# Side-chain swaps in a minibinder against a DUF2171 domain-containing protein

The target is a DUF2171 domain-containing protein.

Target sequence: MAQAVQSSQIKEHMDVISSDGKKVGAVDHMEGASDIKLTRKDAPDGKHHLIPMAWVDHVDQKVHLNKAANDVTQQWRAA

Starting binder: NQNHLSLSERIKKRIILIELQMISDALDNFKDETDEMIEQETDPIEKARLEARKAMYIAALSIIYEQKAAVRAL

Modelled complex:
């Protein structure tokens, strides 16, 4: 069983990397207990988006997701 | 769940969510503007005041996020 990722590991400015190795955004801040809000300046549409903690595979100096970039941009939510 | 909501209640729920979204959009804009001010500020006292303002916007956004979640659950 994979070790649970804690929201305290998610820090402002961290790059967010898809499972296929692409940068999909950067962390703005945690919103609520379970959503990561992404910066608008690193977004393709210039808007904030939310991704759930459940999409996080692991965290090192970057936030690594368990979804490919196309799935991330198709399924993420507008903030 | 929405299987017991009347049309009138569903419309009211949607209007409330739109209003909450307008508030969160405004708070996001204020927070982003504050981030820009922090980037430009060189005085450590003023920078600390801007960081405190940013923290207040983030706290308010969290409150609105929880309110949106509660309304969606009706």
């Amino acid at each position: 069983m994979a070790q649970a990722v804690q929201s305290s590991q998610i820090k402002e400015h961290m790059d967010v990397i898809s499972s296929d190795g692409k940068k999909v955004g950067a962390v703005d801040h945690m919103e609520g207990a379970s959503d990561i809000k992404l910066t608008r300046k690193d977004a393709p549409d210039g808007k904030h988006h939310l991704i759930p903690m459940a999409w996080v595979d692991h965290v090192d100096q970057k936030v690594h997701l368990n979804k490919a970039a196309n799935d991330v941009t198709q399924q993420w939510r507008a903030a | 769940n929405q299987n017991h909501l009347s049309l009138s209640e569903r419309i009211k729920k949607r209007i409330i969510l739109i209003e909450l979204q307008m508030i969160s959009d405004a708070l996001d804009n204020f927070k982003d503007e504050t981030d820009e001010m922090i980037e430009q500020e060189t005085d450590p006292i003023e920078k600390a005041r801007l960081e405190a303002r940013k923290a207040m916007y983030i706290a308010a956004l969290s409150i609105i996020y929880e309110q949106k979640a509660a309304v969606r659950a009706l």

All structures and outcomes here are computed predictions, plausible but untested by experiment.

## D28H and R72E

The first mutant combines D28H and R72E, and it is a far poorer predicted binder than the starting design. Binder Asp28, on helix 1, originally forms a salt bridge with target Lys37 and rests against target His48. Histidine removes that negative charge, which may outweigh any relief from replacing binder Arg72, on helix 2 near target Arg77. The mutant has no reliable placement on the target, so its new contacts are unknown.

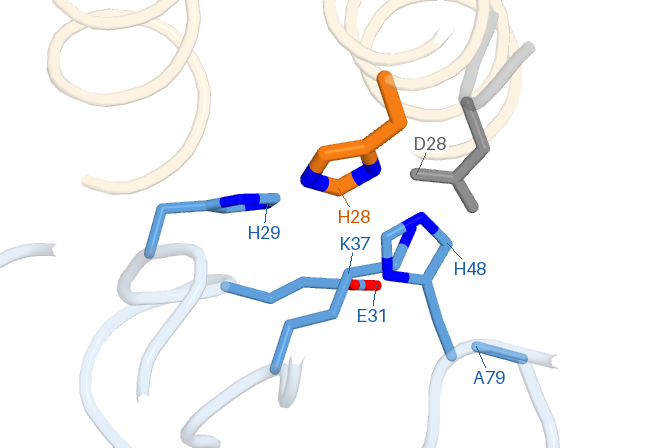
D28H, with the old side chain in gray, the new one in orange and target residues, including Lys37 and His48, in blue. Dashes in these pictures mark polar contacts in a single prediction; only those that persist from model to model count as bonds in the text.

## K31R and D32S

Swapping in K31R and D32S on helix 1 also gives a much poorer predicted binder. In the incumbent, binder Lys31 pairs with target Asp28. Binder Asp32 lies near that same acid, but makes a salt bridge to target Arg40 and a hydrogen bond to target His48. Serine cannot supply the charge, a possible reason why this mutant finds no settled position.

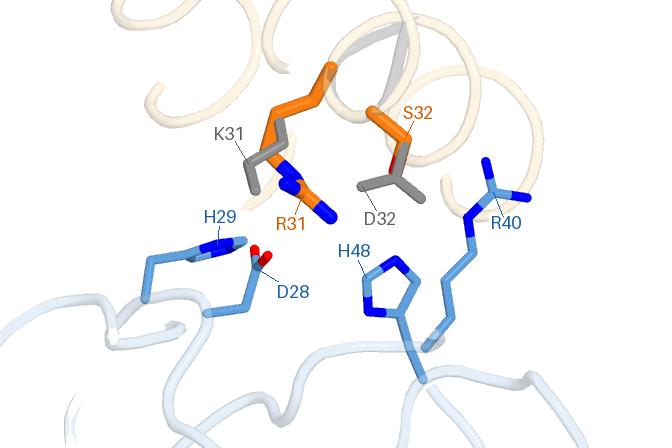
D32S and K31R, laid onto the earlier design's pose, near target Asp28, His29, Arg40 and His48.

## K54R and L61A

With K54R and L61A on helix 2, the design is a poorer predicted binder. Binder Lys54 forms a salt bridge with target Glu12, while Leu61 only grazes target His29, Glu31 and Lys37. Arginine keeps the charge and alanine trims nonpolar surface, but the modelled complex is too uncertain to show which swap matters.

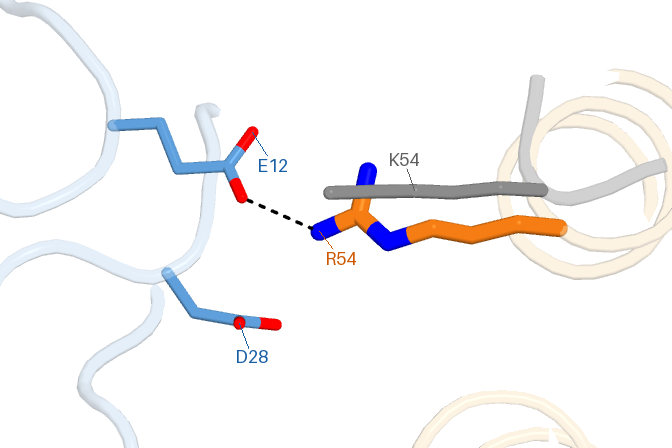
K54R beside target Glu12 and Asp28.

## S62N and Y65A

S62N and Y65A, both on helix 2, make a better predicted binder, which becomes the incumbent. Where binder Ser62 merely brushes target Gly32, the longer asparagine hydrogen-bonds to the backbone of target Met30 and Gly32. Alanine gives up Tyr65's hydrogen bond to target Asp35 and most of its contact with target Glu31 and Gly32. Binder Lys31 also settles against target His29. The backbone bonds plausibly repay the loss of the ring, though neither swap is tested alone.

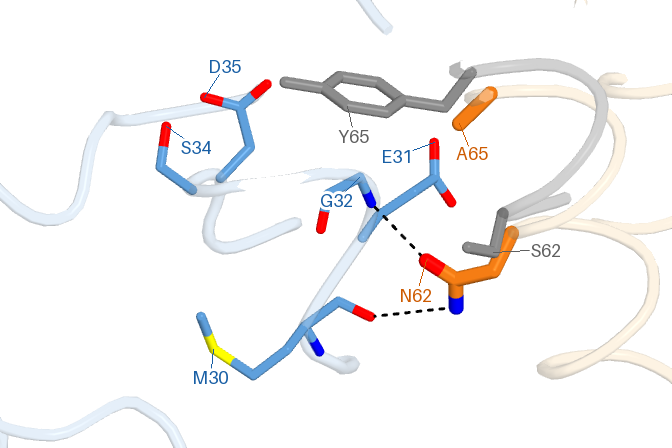
Y65A and S62N with target Met30, Glu31, Gly32 and Asp35.

## Q21M and K54H

Next come Q21M and K54H, and the result is a far poorer predicted binder. Binder Gln21, on helix 1, hydrogen-bonds to the backbone of target Ala79, a job that methionine is ill equipped for. Histidine replaces the lysine that pairs with target Glu12. Without a dependable structure for the complex, the lost hydrogen bond is only a suspect.

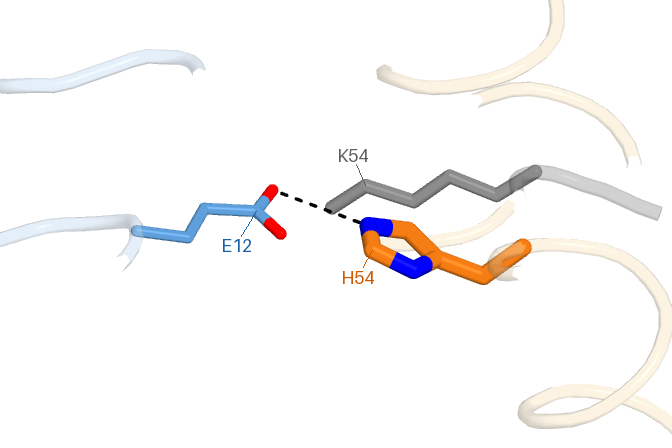
K54H next to target Glu12.

## S8P and K47L

The mutant carrying S8P and K47L is about as good a predicted binder as the incumbent, and neither swap is kept. Binder positions 8, on helix 1, and 47, on helix 2, make no lasting contact with the target before or after, which probably explains the indifference.

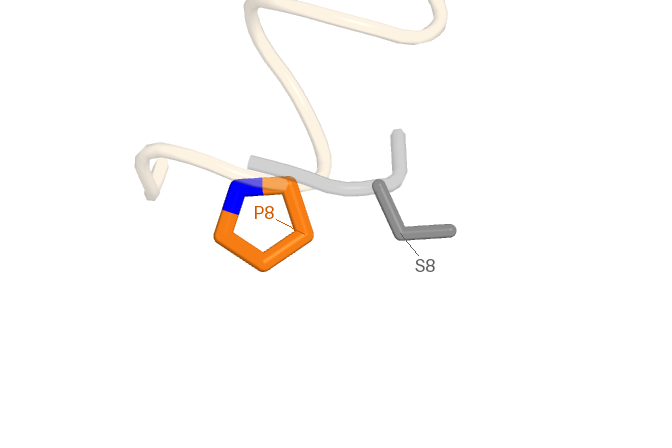
S8P, with no target residue close enough to draw.

## Q21F and L61Y

Introducing Q21F and L61Y leaves a much poorer predicted binder. Phenylalanine cannot reproduce binder Gln21's hydrogen bond to target Ala79, and tyrosine puts a large ring where Leu61 lightly meets target His29, Glu31 and Lys37. Either lost bonding or crowding could be responsible, but how this mutant would dock is unresolved.

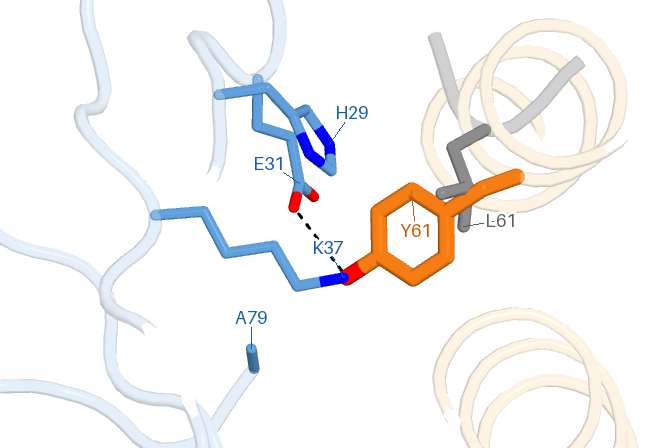
L61Y with target His29, Glu31 and Lys37.

## D35Y and K54D

Together, D35Y and K54D yield a better predicted binder, and both are carried forward. Binder Asp35, on helix 1, sits near two target acids, Glu12 and Asp28. Tyrosine removes that like charge and lies against target His13.

Binder Asp54 looks less comfortable, since it faces target Glu12 with a like charge in place of a salt bridge. However, binder Lys31 now pairs with Glu12 and leaves target His29, which binder Leu61 engages more fully. Binder Asp28 is no longer close to target Glu31, while Asp32 loses its hydrogen bond to target His48. The gain may come from this whole rearrangement.

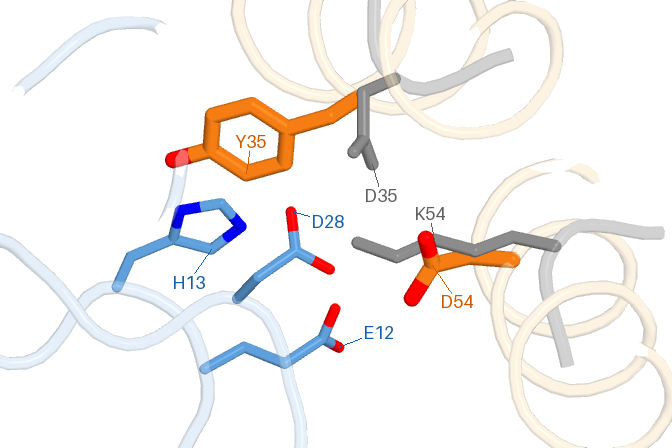
D35Y and K54D near target Glu12, His13 and Asp28.

## D28M and E39Y

A poorer predicted binder results from D28M and E39Y on helix 1. Binder Met28 lies against target His29, Lys37 and His48, but cannot form aspartate's salt bridge with Lys37. Tyr39 loses Glu39's faint contact with target Lys41. The added packing, including binder Lys31 against target Asp28, apparently fails to make up for the missing charges.

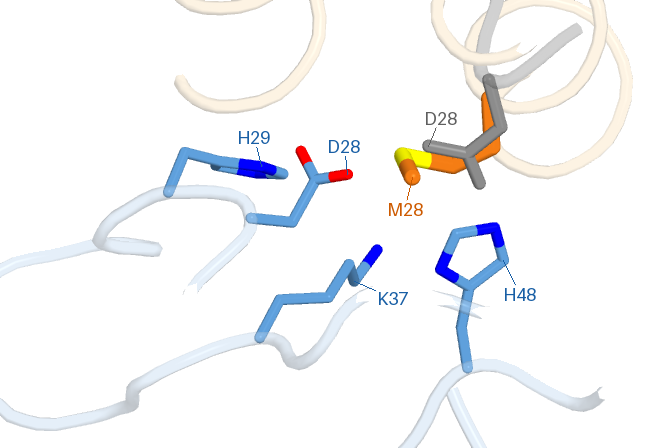
D28M among target Asp28, His29, Lys37 and His48.

## N29E and K31Y

N29E with K31Y produces a far poorer predicted binder. In the incumbent, binder Asn29 hydrogen-bonds to target Arg40, and Lys31 bridges target Glu12 and Asp28. Glutamate could in principle pair with the arginine, but tyrosine cannot balance the two acids. That makes the lost lysine the likelier cause, although no trustworthy arrangement emerges to check it against.

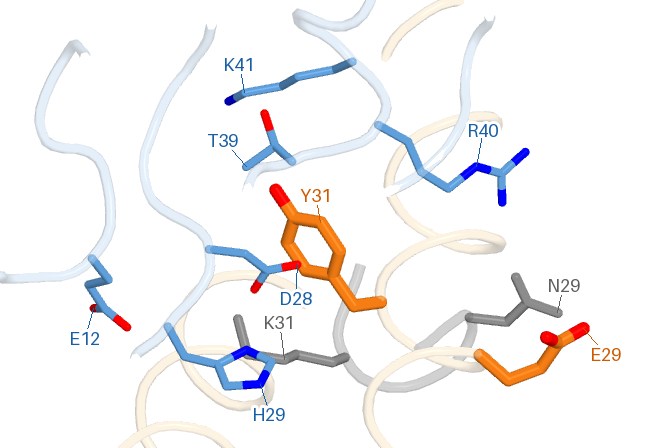
K31Y and N29E with target Glu12, Asp28 and Arg40.

## Y35F and L61F

This mutant has Y35F and L61F, and it is a much poorer predicted binder. Binder Phe35 still meets target His13, Phe61 still meets target His29, and binder Asp28 even gains a hydrogen bond to target His48. The contacts do not explain the drop.

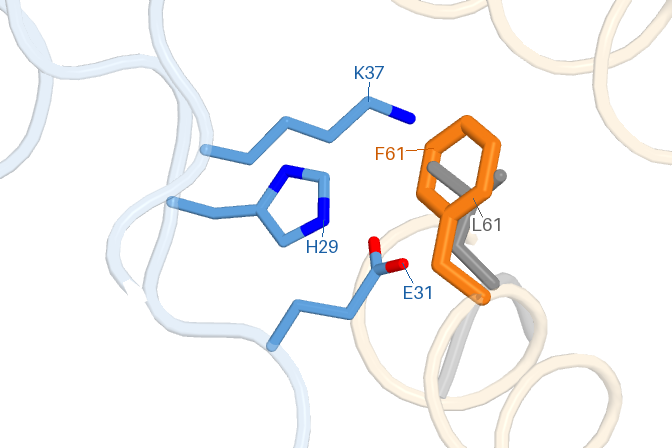
L61F beside target His29, Glu31 and Lys37.

## D54K and N62S

Restoring two starting residues through D54K and N62S gives a far poorer predicted binder than the incumbent. Binder Ser62 bonds to the backbone of target Gly32 but not Met30. Binder Lys54 reclaims target Glu12, Lys31 shifts from Glu12 back to target His29, and Leu61 loses its packing there. Binder Asp28 and Asp32 regain contacts with target Lys37 and His48, respectively, seemingly to little benefit. Since Tyr35 is still present, the result suggests that Asp54, Asn62 or both contribute in their own right.

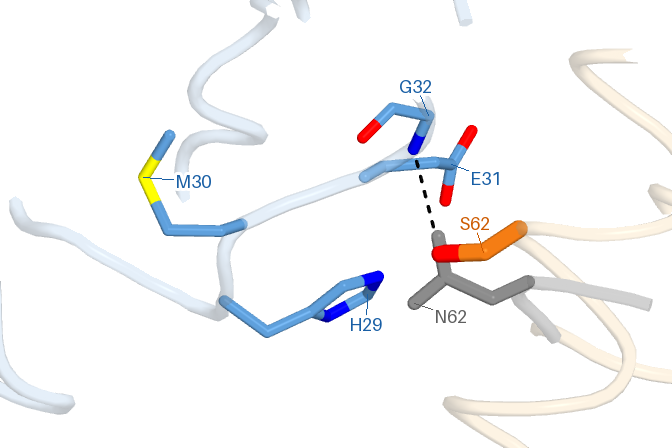
N62S along target His29, Met30, Glu31 and Gly32.

## Y35L and A65Q

After Y35L and A65Q, the design is a much poorer predicted binder. Binder Leu35 only skims target Glu12 and His13, whereas tyrosine rests against the histidine. Gln65 contacts target Glu31, as Ala65 does in the incumbent, and binder Lys31 adds packing against target Asp28. The weakened His13 contact is a reasonable explanation, though the larger residue at 65 may share the blame.

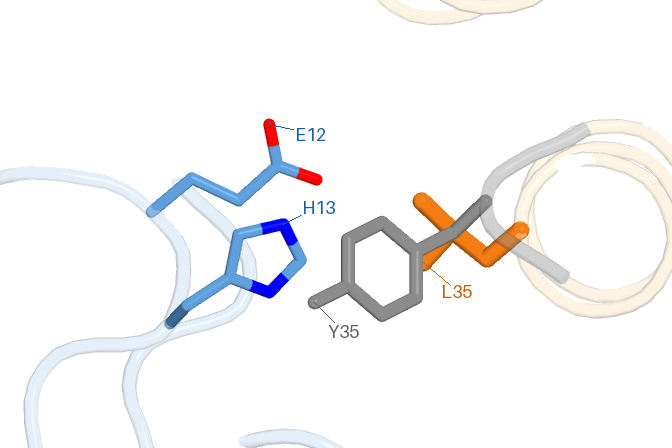
Y35L near target Glu12 and His13.

## D54T and A65L

D54T plus A65L makes for a far poorer predicted binder. Threonine removes the binder's like charge near target Glu12, and leucine adds nonpolar bulk where Ala65 meets target Glu31. The mutant cannot be placed with confidence, and the old contacts alone do not account for so large a loss.

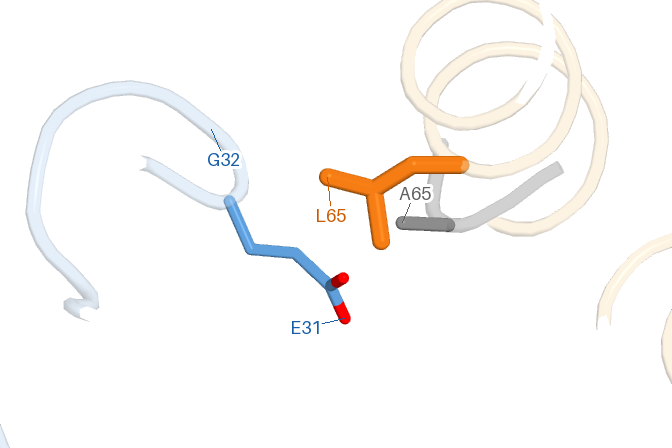
A65L beside target Glu31 and Gly32.

## S24V and I64V

With S24V and I64V, the mutant is a better predicted binder and takes over as incumbent. On helix 1, binder Val24 keeps serine's glancing contact with target Lys37 and also brushes target Ala79. Position 64, on helix 2, has no persistent target contact with either side chain. A subtle change in fit is possible, but the contacts offer little explanation.

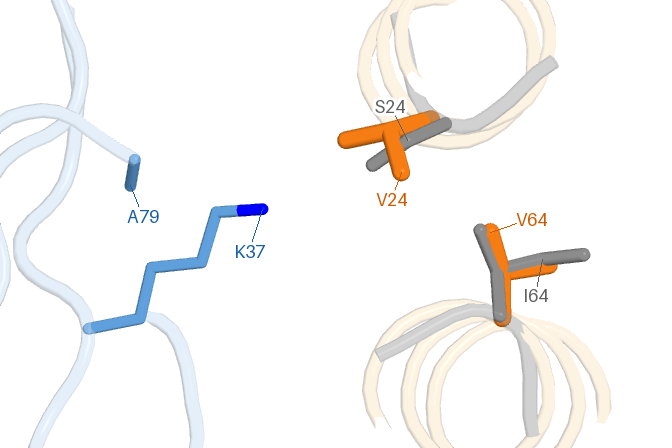
S24V and I64V with target Lys37 and Ala79.

## D32E and L61M

The pair D32E and L61M gives a much poorer predicted binder. Binder Glu32 loses aspartate's salt bridge to target Arg40 and lies near both target Glu12 and Asp28. Binder Asp28 switches to Arg40, abandoning target Lys37 and His48 and approaching the target's own Asp28. Packing against target Glu12 passes from binder Ile58 to Tyr35. Because Met61 keeps the contact with target His29, the longer acid seems the likelier source of disruption.

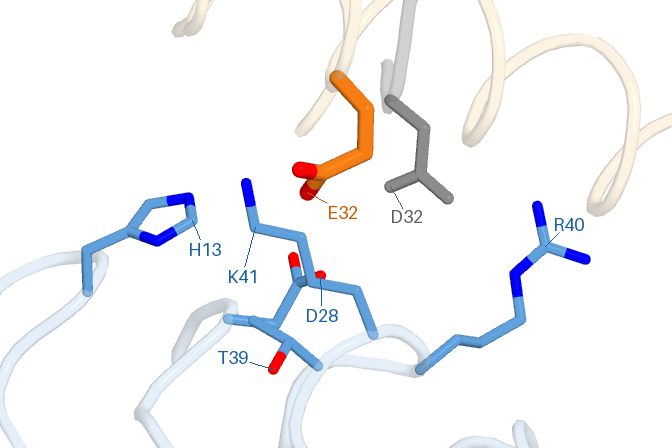
D32E near target His13, Asp28 and Arg40.

## L61H and N62D

Combining L61H and N62D results in a far poorer predicted binder. Histidine puts a polar ring where binder Leu61 meets target His29. Aspartate lacks the amide with which Asn62 can donate hydrogen bonds to the target backbone, and it brings negative charge toward target Glu31. Either could hurt, but no convincing bound arrangement is available to decide.

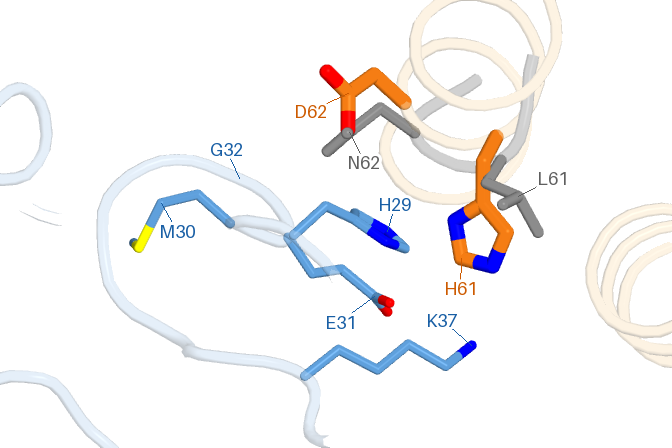
N62D and L61H with target His29, Met30, Glu31 and Gly32.

## The resulting design

The best design overall is the incumbent established by S24V and I64V, which also carries D35Y, K54D, S62N and Y65A. It is a far better predicted binder than the start, with a confidently modelled interface.

Final binder: NQNHLSLSERIKKRIILIELQMIVDALDNFKDETYEMIEQETDPIEKARLEARDAMYIAALNIVAEQKAAVRAL

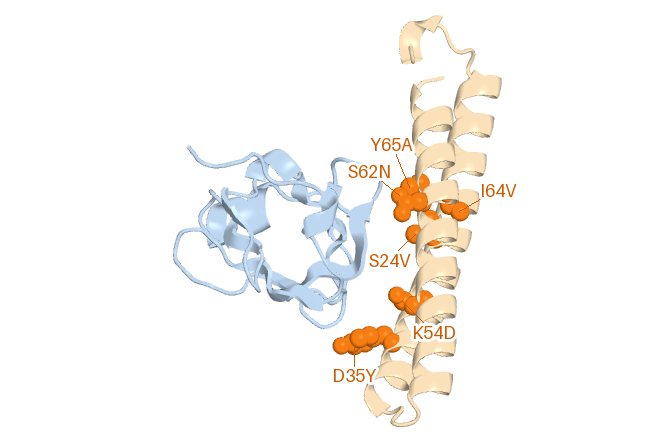
The whole final complex, with the target in pale blue, the binder in pale orange and side chains that differ from the start as orange spheres.

## What this target wants from a binder

On helix 1, the predictions favor precisely placed charges: short acids at binder positions 28 and 32 for target Lys37 and Arg40, and a lysine at 31 between target Glu12 and Asp28. Binder Asp28 also hydrogen-bonds to target His48, as Asn29 does to Arg40. Tyrosine is preferred at 35, against target His13.

On helix 2, they favor aliphatic side chains, Ile58 and Leu61, against target His29, and an asparagine at 62 for the backbone of target Met30 and Gly32. Alanine suffices at 65. Aspartate at 54 belongs to the preferred combination despite its like-charged neighbour, perhaps because it leaves target Glu12 to binder Lys31.

Every mutant changes two residues, so rules for single positions remain inferences. With that caveat, the predictions argue against removing the charges at 28, 31 or 32, lengthening the acid at 32, making 21 hydrophobic, or putting a ring at 61.